# Fitting a nanobody to a ChsH2 OB-fold protein

How does a binder grip a surface that mixes oily side chains with polar groups? Covering the former is generally favorable, but burying the latter is costly unless new hydrogen bonds replace those to water. A nanobody faces that problem on our target, a ChsH2 C-terminal OB-fold domain-containing protein from Pseudomonadota.

Target sequence: MFEMTSVLPVHNAISEPWFDAINRDVLLLQRDPLTGSVQMYPRARVVGFPEREPEWIEASGRATLHSFTVVHRSVHREFSSLTPFVIALVDLEEGARMTSWIVDTPIENIRCDMALKLVFREIHSGLKMPCFVEA

Starting nanobody: QVQLVEYGGGSVQAGGYLRLSCVASGSGSLLIIMGWYRQAPGKERELVASITINGNAKYADSVKGRFTISRDNAKNTVYLQMNSLKPEDTAVYYCAALDFFRLRGLYWGQGTQVTVSS

This is the structural model for those sequences.
Amino acid sequence: MFEMTSVLPVHNAISEPWFDAINRDVLLLQRDPLTGSVQMYPRARVVGFPEREPEWIEASGRATLHSFTVVHRSVHREFSSLTPFVIALVDLEEGARMTSWIVDTPIENIRCDMALKLVFREIHSGLKMPCFVEA
Amino acid sequence: QVQLVEYGGGSVQAGGYLRLSCVASGSGSLLIIMGWYRQAPGKERELVASITINGNAKYADSVKGRFTISRDNAKNTVYLQMNSLKPEDTAVYYCAALDFFRLRGLYWGQGTQVTVSS
């Protein structure tokens, strides 16, 4: 029996709600309650305004493709069975940009500015993450 | 940006044990996979063990049953417990991490020497 394995590998209290939501197939974003500006990375404060705490909002899942790279050989051996795969920068409908993977989409169909839809996929055994497919 | 610093390297006799640790620092990151690579003189760098943010571990065949990887998310630290060490485990051990917000590459530590004498 392996008693040494960490059961709940969270980075800090700020990112824990974000990761918990992924387990429920929800992508959380943070919004400045004053301006409505949206930020992707979980933080304690609104970016640029340390006096304000952001509020959590759920992403709609609609996005557009900003840019992408097709990875034919993974730099990390754990991902070698996933190659080729597509790493993307996507613009969320809510106004934030994030990195992710494009899955379940023929590489021939991938074009900048295409409409994308959020899905949740197991990218490694036991690790579900937000990904995108052709909308 | 993420910085990784390894601790715990050293010299031991065959059959001995060592525990490596790697402390990650930096803001604006989500380290979804952390792990250990090693490089012996004249050899290519190879994966030793990795662990996901959910605690799922993988091991190279050459270390299975002897090495255990774990992580402490409160301290942003990954550990490698190395038991039953062999001379062929002699190498520089590197901590590595994959940040979800920077998927193209790994962050690397500077490495720590492990030497196992016959």
């Amino acid at each position: 029996m392996f008693e040494m394995t960490s059961v709940l590998p969270v980075h800090n209290a700020i990112s824990e709600p974000w990761f918990d939501a992924i387990n429920r197939d929800v992508l959380l974003l943070q919004r400045d309650p004053l301006t409505g500006s949206v930020q992707m990375y979980p933080r304690a404060r609104v970016v640029g305004f340390p006096e304000r705490e952001p509020e959590w909002i759920e992403a709609s899942g609609r996005a557009t493709l900003h840019s992408f790279t097709v990875v034919h050989r993974s730099v990390h051996r754990e991902f070698s069975s996933l190659t080729p795969f597509v790493i993307a920068l996507v613009d969320l409908e809510e106004g934030a940009r994030m990195t992710s993977w494009i899955v379940d989409t023929p590489i021939e169909n991938i074009r900048c500015d295409m409409a994308l839809k959020l899905v949740f996929r197991e990218i490694h055994s036991g690790l579900k993450m937000p990904c995108f497919v052709e909308a | 940006q993420v910085q990784l610093v390894e601790y715990g390297g050293g010299s031991v006799q065959a059959g001995g044990y060592l525990r490596l640790s790697c402390v990650a620092s930096g803001s604006g990151s989500l380290l979804i996979i952390m792990g250990w690579y090693r490089q012996a003189p004249g050899k290519e760098r190879e994966l030793v063990a990795s662990i996901t943010i959910n605690g799922n571990a993988k091991y190279a065949d050459s270390v299975k049953g002897r090495f255990t990887i774990s992580r402490d998310n409160a301290k942003n630290t990954v550990y490698l417990q190395m038991n039953s060490l062999k001379p062929e485990d002699t190498a520089v051990y590197y901590c590595a991490a994959l940040d979800f917000f920077r998927l193209r590459g790994l962050y690397w530590g500077q490495g720590t020497q492990v030497t196992v004498s016959s």

All structures and effects here come from comparing computed models, not from measurement. Each mutant is judged against the reference, the best design so far. Numbering runs sequentially along each chain rather than by an antibody scheme.

## Phe101Leu + Leu106Phe

Would ordering Phe101Leu + Leu106Phe give us a better binder than we have now? No, a far worse one is predicted.

In the binder's CDR3 loop, Phe101 lies against target Met40 and Tyr41, whereas leucine reaches only Tyr41. The new ring at 106 trades target Val75 for His76 and Phe79, and binder Arg104 loses its hydrogen bond to target Thr69. Both positions stay hydrophobic, so shape may be the difficulty. The starting design remains the reference.

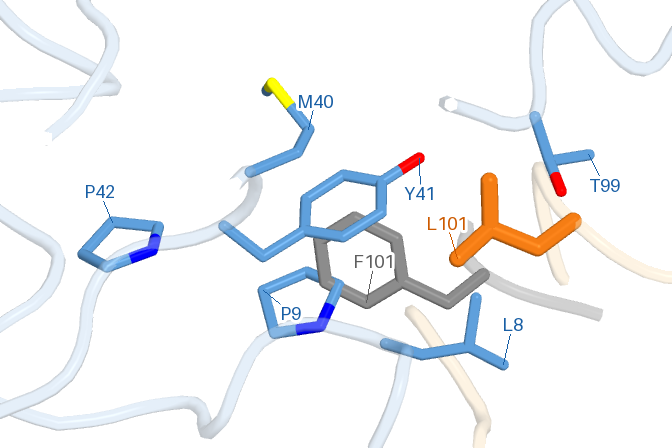
Phe101Leu near target Met40 and Tyr41, with the old side chain gray, the new one orange and target residues blue. Here and below, any dashes link polar atoms that lie close in one sampled model; the description keeps to bonds found in a majority of the models.

## Leu30Met + Asn54Leu

Should Leu30Met + Asn54Leu be considered a gain-of-binding mutant? Yes, it is predicted to gain binding.

In CDR1, Leu30 touches target Trp18, while the flexible methionine also reaches Phe19, Tyr41 and Pro42. In CDR2, position 54 gives up a hydrogen bond to the backbone of target Gly126 and settles against His11, Phe19 and Leu127. Either replacement could help by covering more nonpolar surface. Both are carried forward.

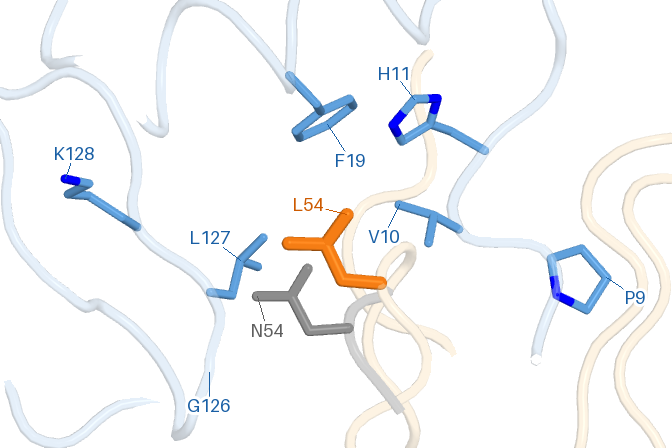
Asn54Leu beside target His11, Phe19, Gly126 and Leu127.

## Met30Leu + Arg104Pro

Does Met30Leu + Arg104Pro leave binding unchanged? No, predicted binding drops steeply.

Leucine at 30 loses target Trp18 and Pro42. Arg104 rests on target Thr69 and Ile87, but proline only grazes Ile87, and binder Phe100 loses its backbone hydrogen bond to target Thr99. Proline's restricted backbone may distort CDR3, though the shorter reach at 30 could matter too. We keep the reference.

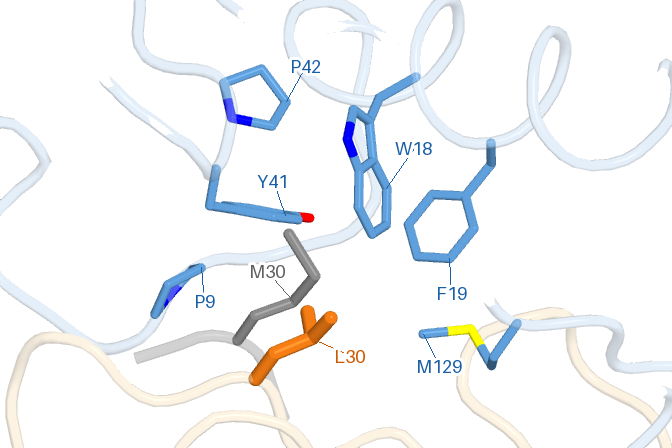
Met30Leu among target Trp18, Phe19, Tyr41 and Pro42.

## Ser29Ile + Lys58Glu

Is Ser29Ile + Lys58Glu worse at binding the target than the reference? Yes, it is modelled as worse.

Ser29 has a backbone hydrogen bond to target Tyr41, while isoleucine finds no lasting contact. Glu58 keeps lysine's contact with target His124 and adds a hydrogen bond to the Ser125 backbone. However, the nanobody shifts, and its Ile33 and Tyr37 leave target Phe79. That lost packing may outweigh the new bond, and neither replacement is kept.

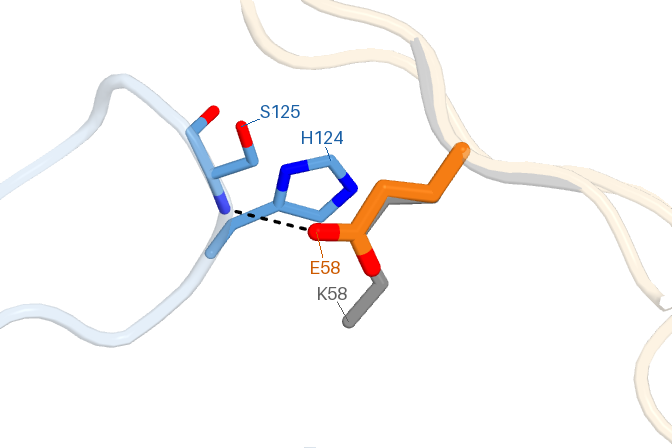
Lys58Glu beside target His124 and Ser125, with the old binder laid onto the new pose.

## Thr52Asn + Arg104Ala

Does Thr52Asn + Arg104Ala compromise recognition of the target? No, recognition is predicted to improve.

Like threonine, Asn52 sits against target His124 and Leu127, but it also hydrogen-bonds to His124 and the Ser125 backbone. An amide can both donate and accept, which plausibly suits this polar edge. Ala104 only brushes target His76 and Ile87, suggesting that arginine's packing is dispensable. This mutant becomes the reference.

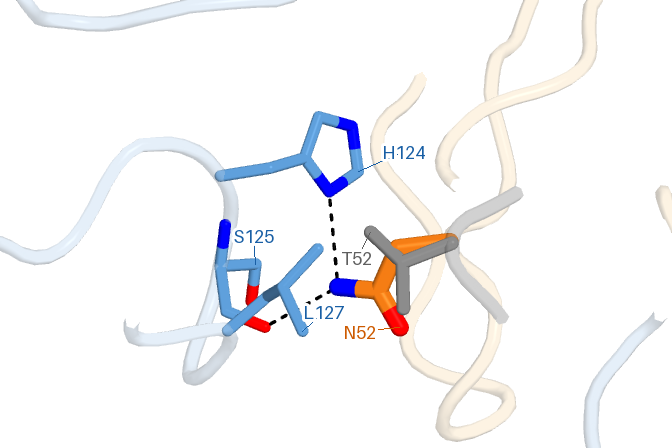
Thr52Asn with target His124, Ser125 and Leu127.

## Ser50Gly + Ala104Thr

How does Ser50Gly + Ala104Thr affect the thermodynamic favorability of binding? In the prediction, it falls sharply.

Ser50, in CDR2, touches target Phe79 and hydrogen-bonds to His124. Glycine has no hydroxyl to offer and holds neither contact, while Thr104 finds no stable partner. The pose moves, and binder Tyr37 loses its hold on target Val75. The missing serine is a plausible cause, but threonine may contribute. The reference stands.

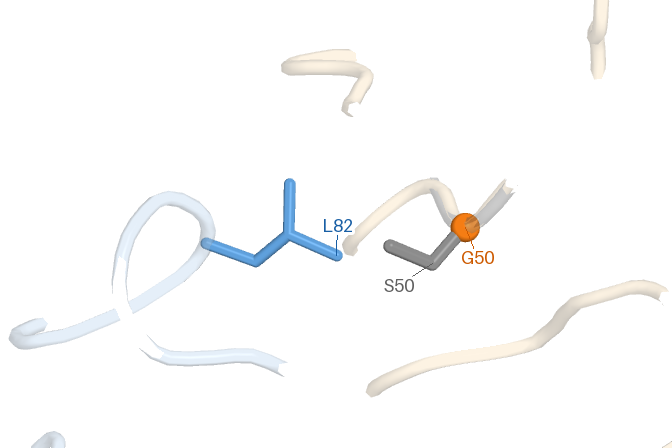
Ser50Gly with target Leu82, the old binder superimposed on the new pose.

## Ser29Leu + Asn52Thr

Would ordering Ser29Leu + Asn52Thr get us a better binder? No, we should expect a much worse one.

Threonine at 52 preserves the packing but forfeits the hydrogen bonds to target His124 and Ser125. Leu29 loses serine's faint contact with target Val7 and Tyr41, and the nanobody repositions. This fits a useful role for the amide at 52, although added bulk at 29 may also hurt. Neither replacement goes forward.

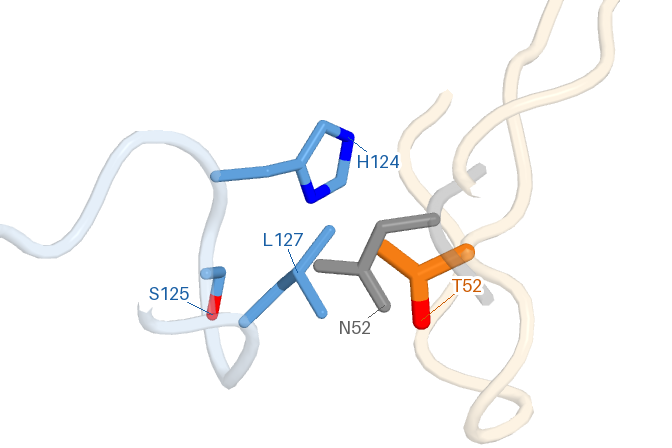
Asn52Thr next to target His124, Ser125 and Leu127.

## Gly26Tyr + Ser29His

Does Gly26Tyr + Ser29His count as a gain-of-binding mutant? No, it loses binding in the model.

Tyr26 skims target Ser6 and Val7 just as glycine does, and His29 makes no consistent contact. The pose changes, separating binder Tyr37 from target Val75 and binder Ile53 from target Leu127. The larger side chains may reshape CDR1 without earning any packing of their own. The reference is unchanged.

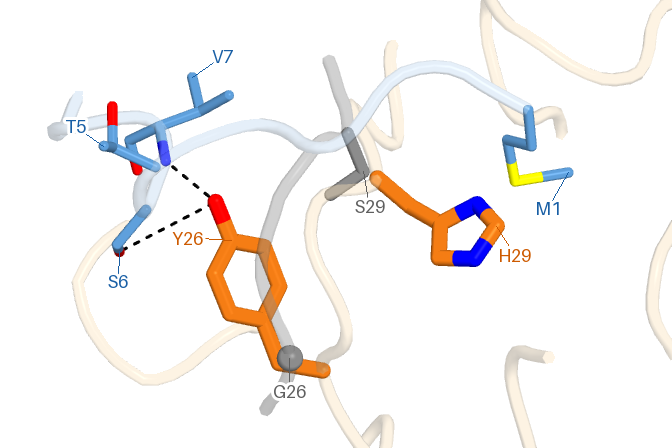
Gly26Tyr + Ser29His near target Thr5, Ser6 and Val7.

## Met30Leu + Ser50Gly

Is binding the same after Met30Leu + Ser50Gly? No, computed binding goes down a long way.

Met30 lies on target Trp18 and Phe19, whereas leucine meets Tyr41 instead. Gly50 loses serine's contact with target Phe79 and its hydrogen bond to His124, and the binder shifts. Each replacement has now fared badly with different partners, which casts suspicion on both without isolating either. We discard the pair.

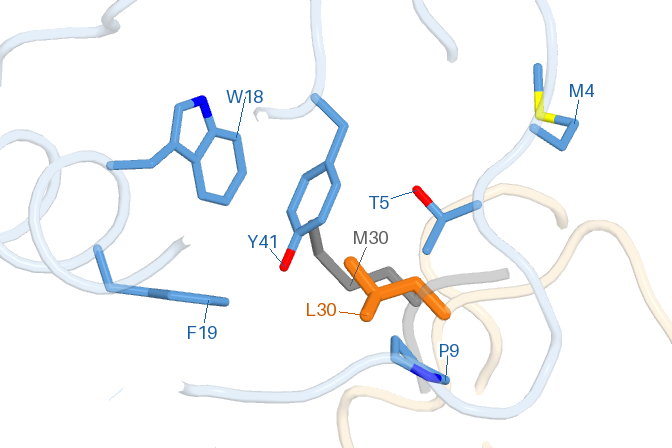
Met30Leu with target Trp18, Phe19 and Tyr41.

## Leu31Ile + Leu98Arg

Does Leu31Ile + Leu98Arg bind less well than the reference? Yes, it is predicted to be far worse.

In the reference, Leu31 has no regular partner on the target, and Leu98 lightly touches target Phe79. The mutant cannot be placed reliably, so contacts do not explain the result. A charge in hydrophobic surroundings could be costly, but that is conjecture. The reference stays.

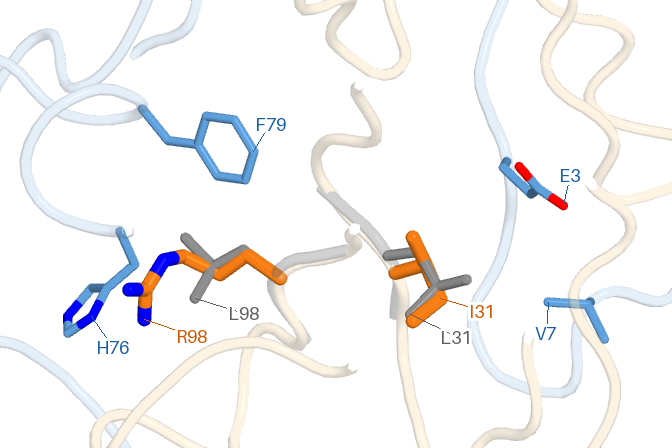
Leu31Ile + Leu98Arg laid onto the earlier design's pose, with target Glu3, Val7, His76 and Phe79.

## Ile53Lys + Leu54Val

Does Ile53Lys + Leu54Val impair recognition of the target? Yes, predicted recognition suffers badly.

Ile53 bridges target Phe19 and Leu127, while lysine retains only Phe19. Val54 keeps leucine's contact with target Leu127 and adds Gly126, but the pose moves and binder Lys58 leaves target Ser125. This oily patch may accommodate a charge poorly, or the shorter valine may seat CDR2 differently. Both replacements are dropped.

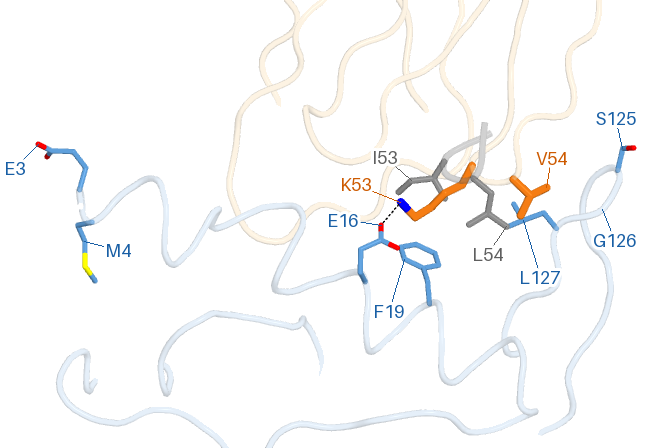
Ile53Lys + Leu54Val near target Phe19, Gly126 and Leu127.

## Ile33His + Ile51Thr

What does Ile33His + Ile51Thr do to the thermodynamic favorability of binding? The model has it falling greatly.

Ile33 nestles against target Phe79 and His124, but the more polar histidine meets Glu78 instead. Binder Tyr37 also loses target Val75 and Phe79. Position 51 scarcely reaches target His124 in either form, so disrupted packing around Phe79 seems the likelier cause, though Thr51 could act within the nanobody. We retain the reference.

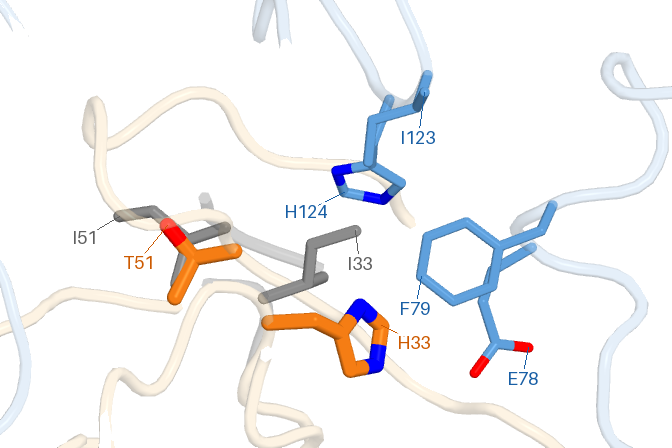
Ile33His + Ile51Thr with target Glu78, Phe79, Ile123 and His124.

## Ser27Arg + Ile51Val

Would Ser27Arg + Ile51Val be a better binder to order? No, the prediction is for a worse one.

Ser27 rests against target Ser6, whereas arginine merely grazes Ser6 and Leu8. Position 51 remains marginal to target His124. Farther away, binder Phe100 loses target Trp101 and its backbone hydrogen bond to Thr99. Those losses may matter, but the local contacts do not show how they arise. This mutant is set aside.

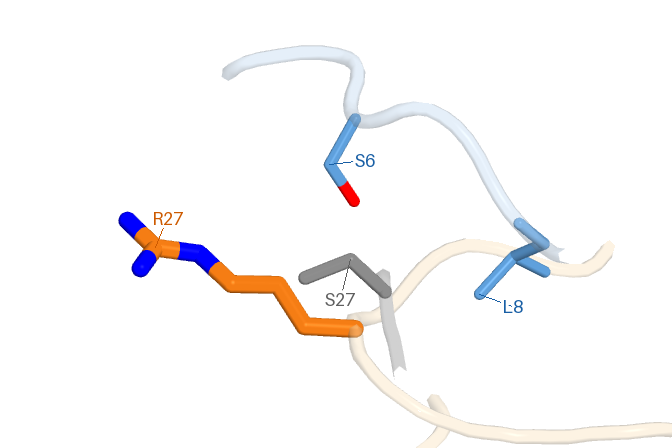
Ser27Arg beside target Ser6 and Leu8.

## Asn56Gly + Phe101Arg

Does Asn56Gly + Phe101Arg leave binding where it is? No, predicted binding goes up.

Gly56 gives up asparagine's hydrogen bond to the backbone of target Ser125. Arg101 keeps phenylalanine's contact with target Tyr41 but approaches the like-charged Arg43, so these contacts do not readily explain the gain. The pose shifts, and binder Phe100 now also packs against target Thr99. Perhaps glycine relaxes the CDR2 turn, or arginine's charge favors the tyrosine ring. Both replacements join the reference.

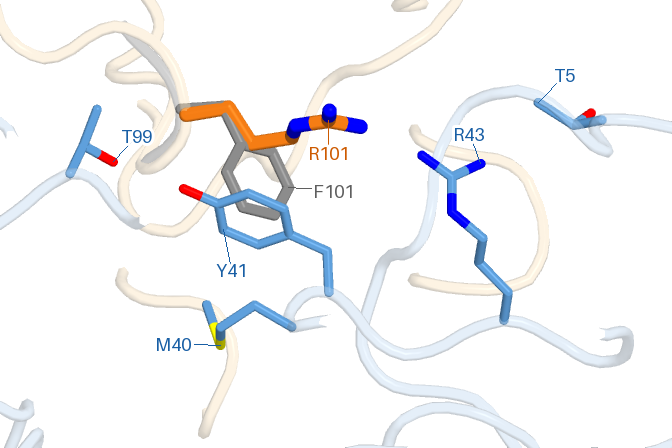
Phe101Arg among target Met40, Tyr41, Arg43 and Thr99.

## Ile53Gln + Leu103Arg

Is Ile53Gln + Leu103Arg a poorer binder than the reference? Yes, far poorer by prediction.

In the reference, Ile53 covers target His11 and Phe19, while Leu103 lies across the target's strands at Ile87, Thr99, Ser100 and Trp101. No trustworthy pose emerges for the mutant, so its contacts are unknown. Burying an amide and a charge on these largely nonpolar surfaces would probably be expensive. Neither replacement is adopted.

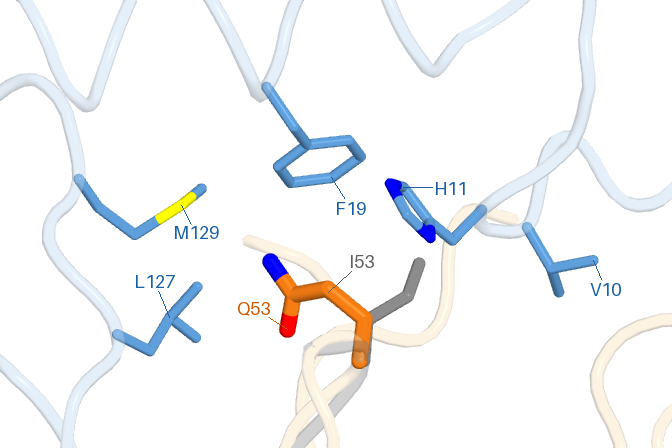
Ile53Gln laid onto the earlier design's pose, near target His11, Phe19 and Leu127.

## The resulting design

The best design overall is the Asn56Gly + Phe101Arg mutant, which in full carries Leu30Met + Thr52Asn + Asn54Leu + Asn56Gly + Phe101Arg + Arg104Ala. It is predicted to bind far better than the start, with a confidently modelled interface.

Final sequence: QVQLVEYGGGSVQAGGYLRLSCVASGSGSMLIIMGWYRQAPGKERELVASINILGGAKYADSVKGRFTISRDNAKNTVYLQMNSLKPEDTAVYYCAALDFRRLAGLYWGQGTQVTVSS

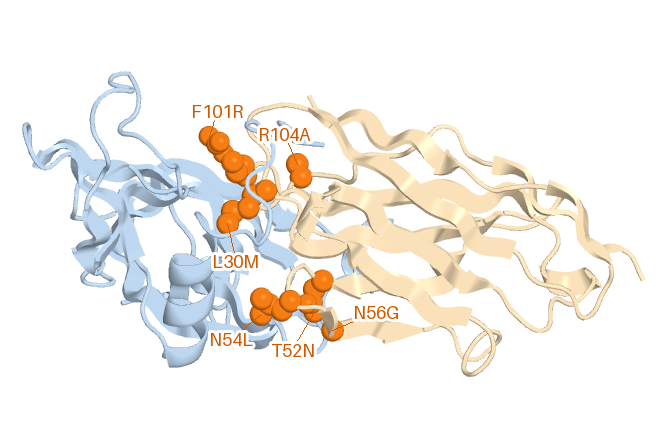
The final complex, with the target pale blue, the binder pale orange and side chains that differ from the start as orange spheres.

What does this target want from a binder? Since the replacements come in pairs, individual preferences remain inferences. The predictions favor a broad hydrophobic footprint: methionine at 30 on target Trp18 and Phe19, isoleucine at 33 on target Phe79, and aliphatic residues at 53 and 54 around target His11, Phe19 and Leu127. Binder Phe100 and Leu103 cover the target's strands, while Leu106 and framework Tyr37 meet target Val75 and Phe79.

They also favor compact hydrogen-bonding side chains at target His124, supplied by binder Ser50 and Asn52. Glycine at 56, arginine at 101 and alanine at 104 are all accommodated. They disfavor mutants that enlarge binder Ser29, strip the side chain from 50, put proline or threonine at 104, or bring polar or charged groups to 33, 53, 98 or 103.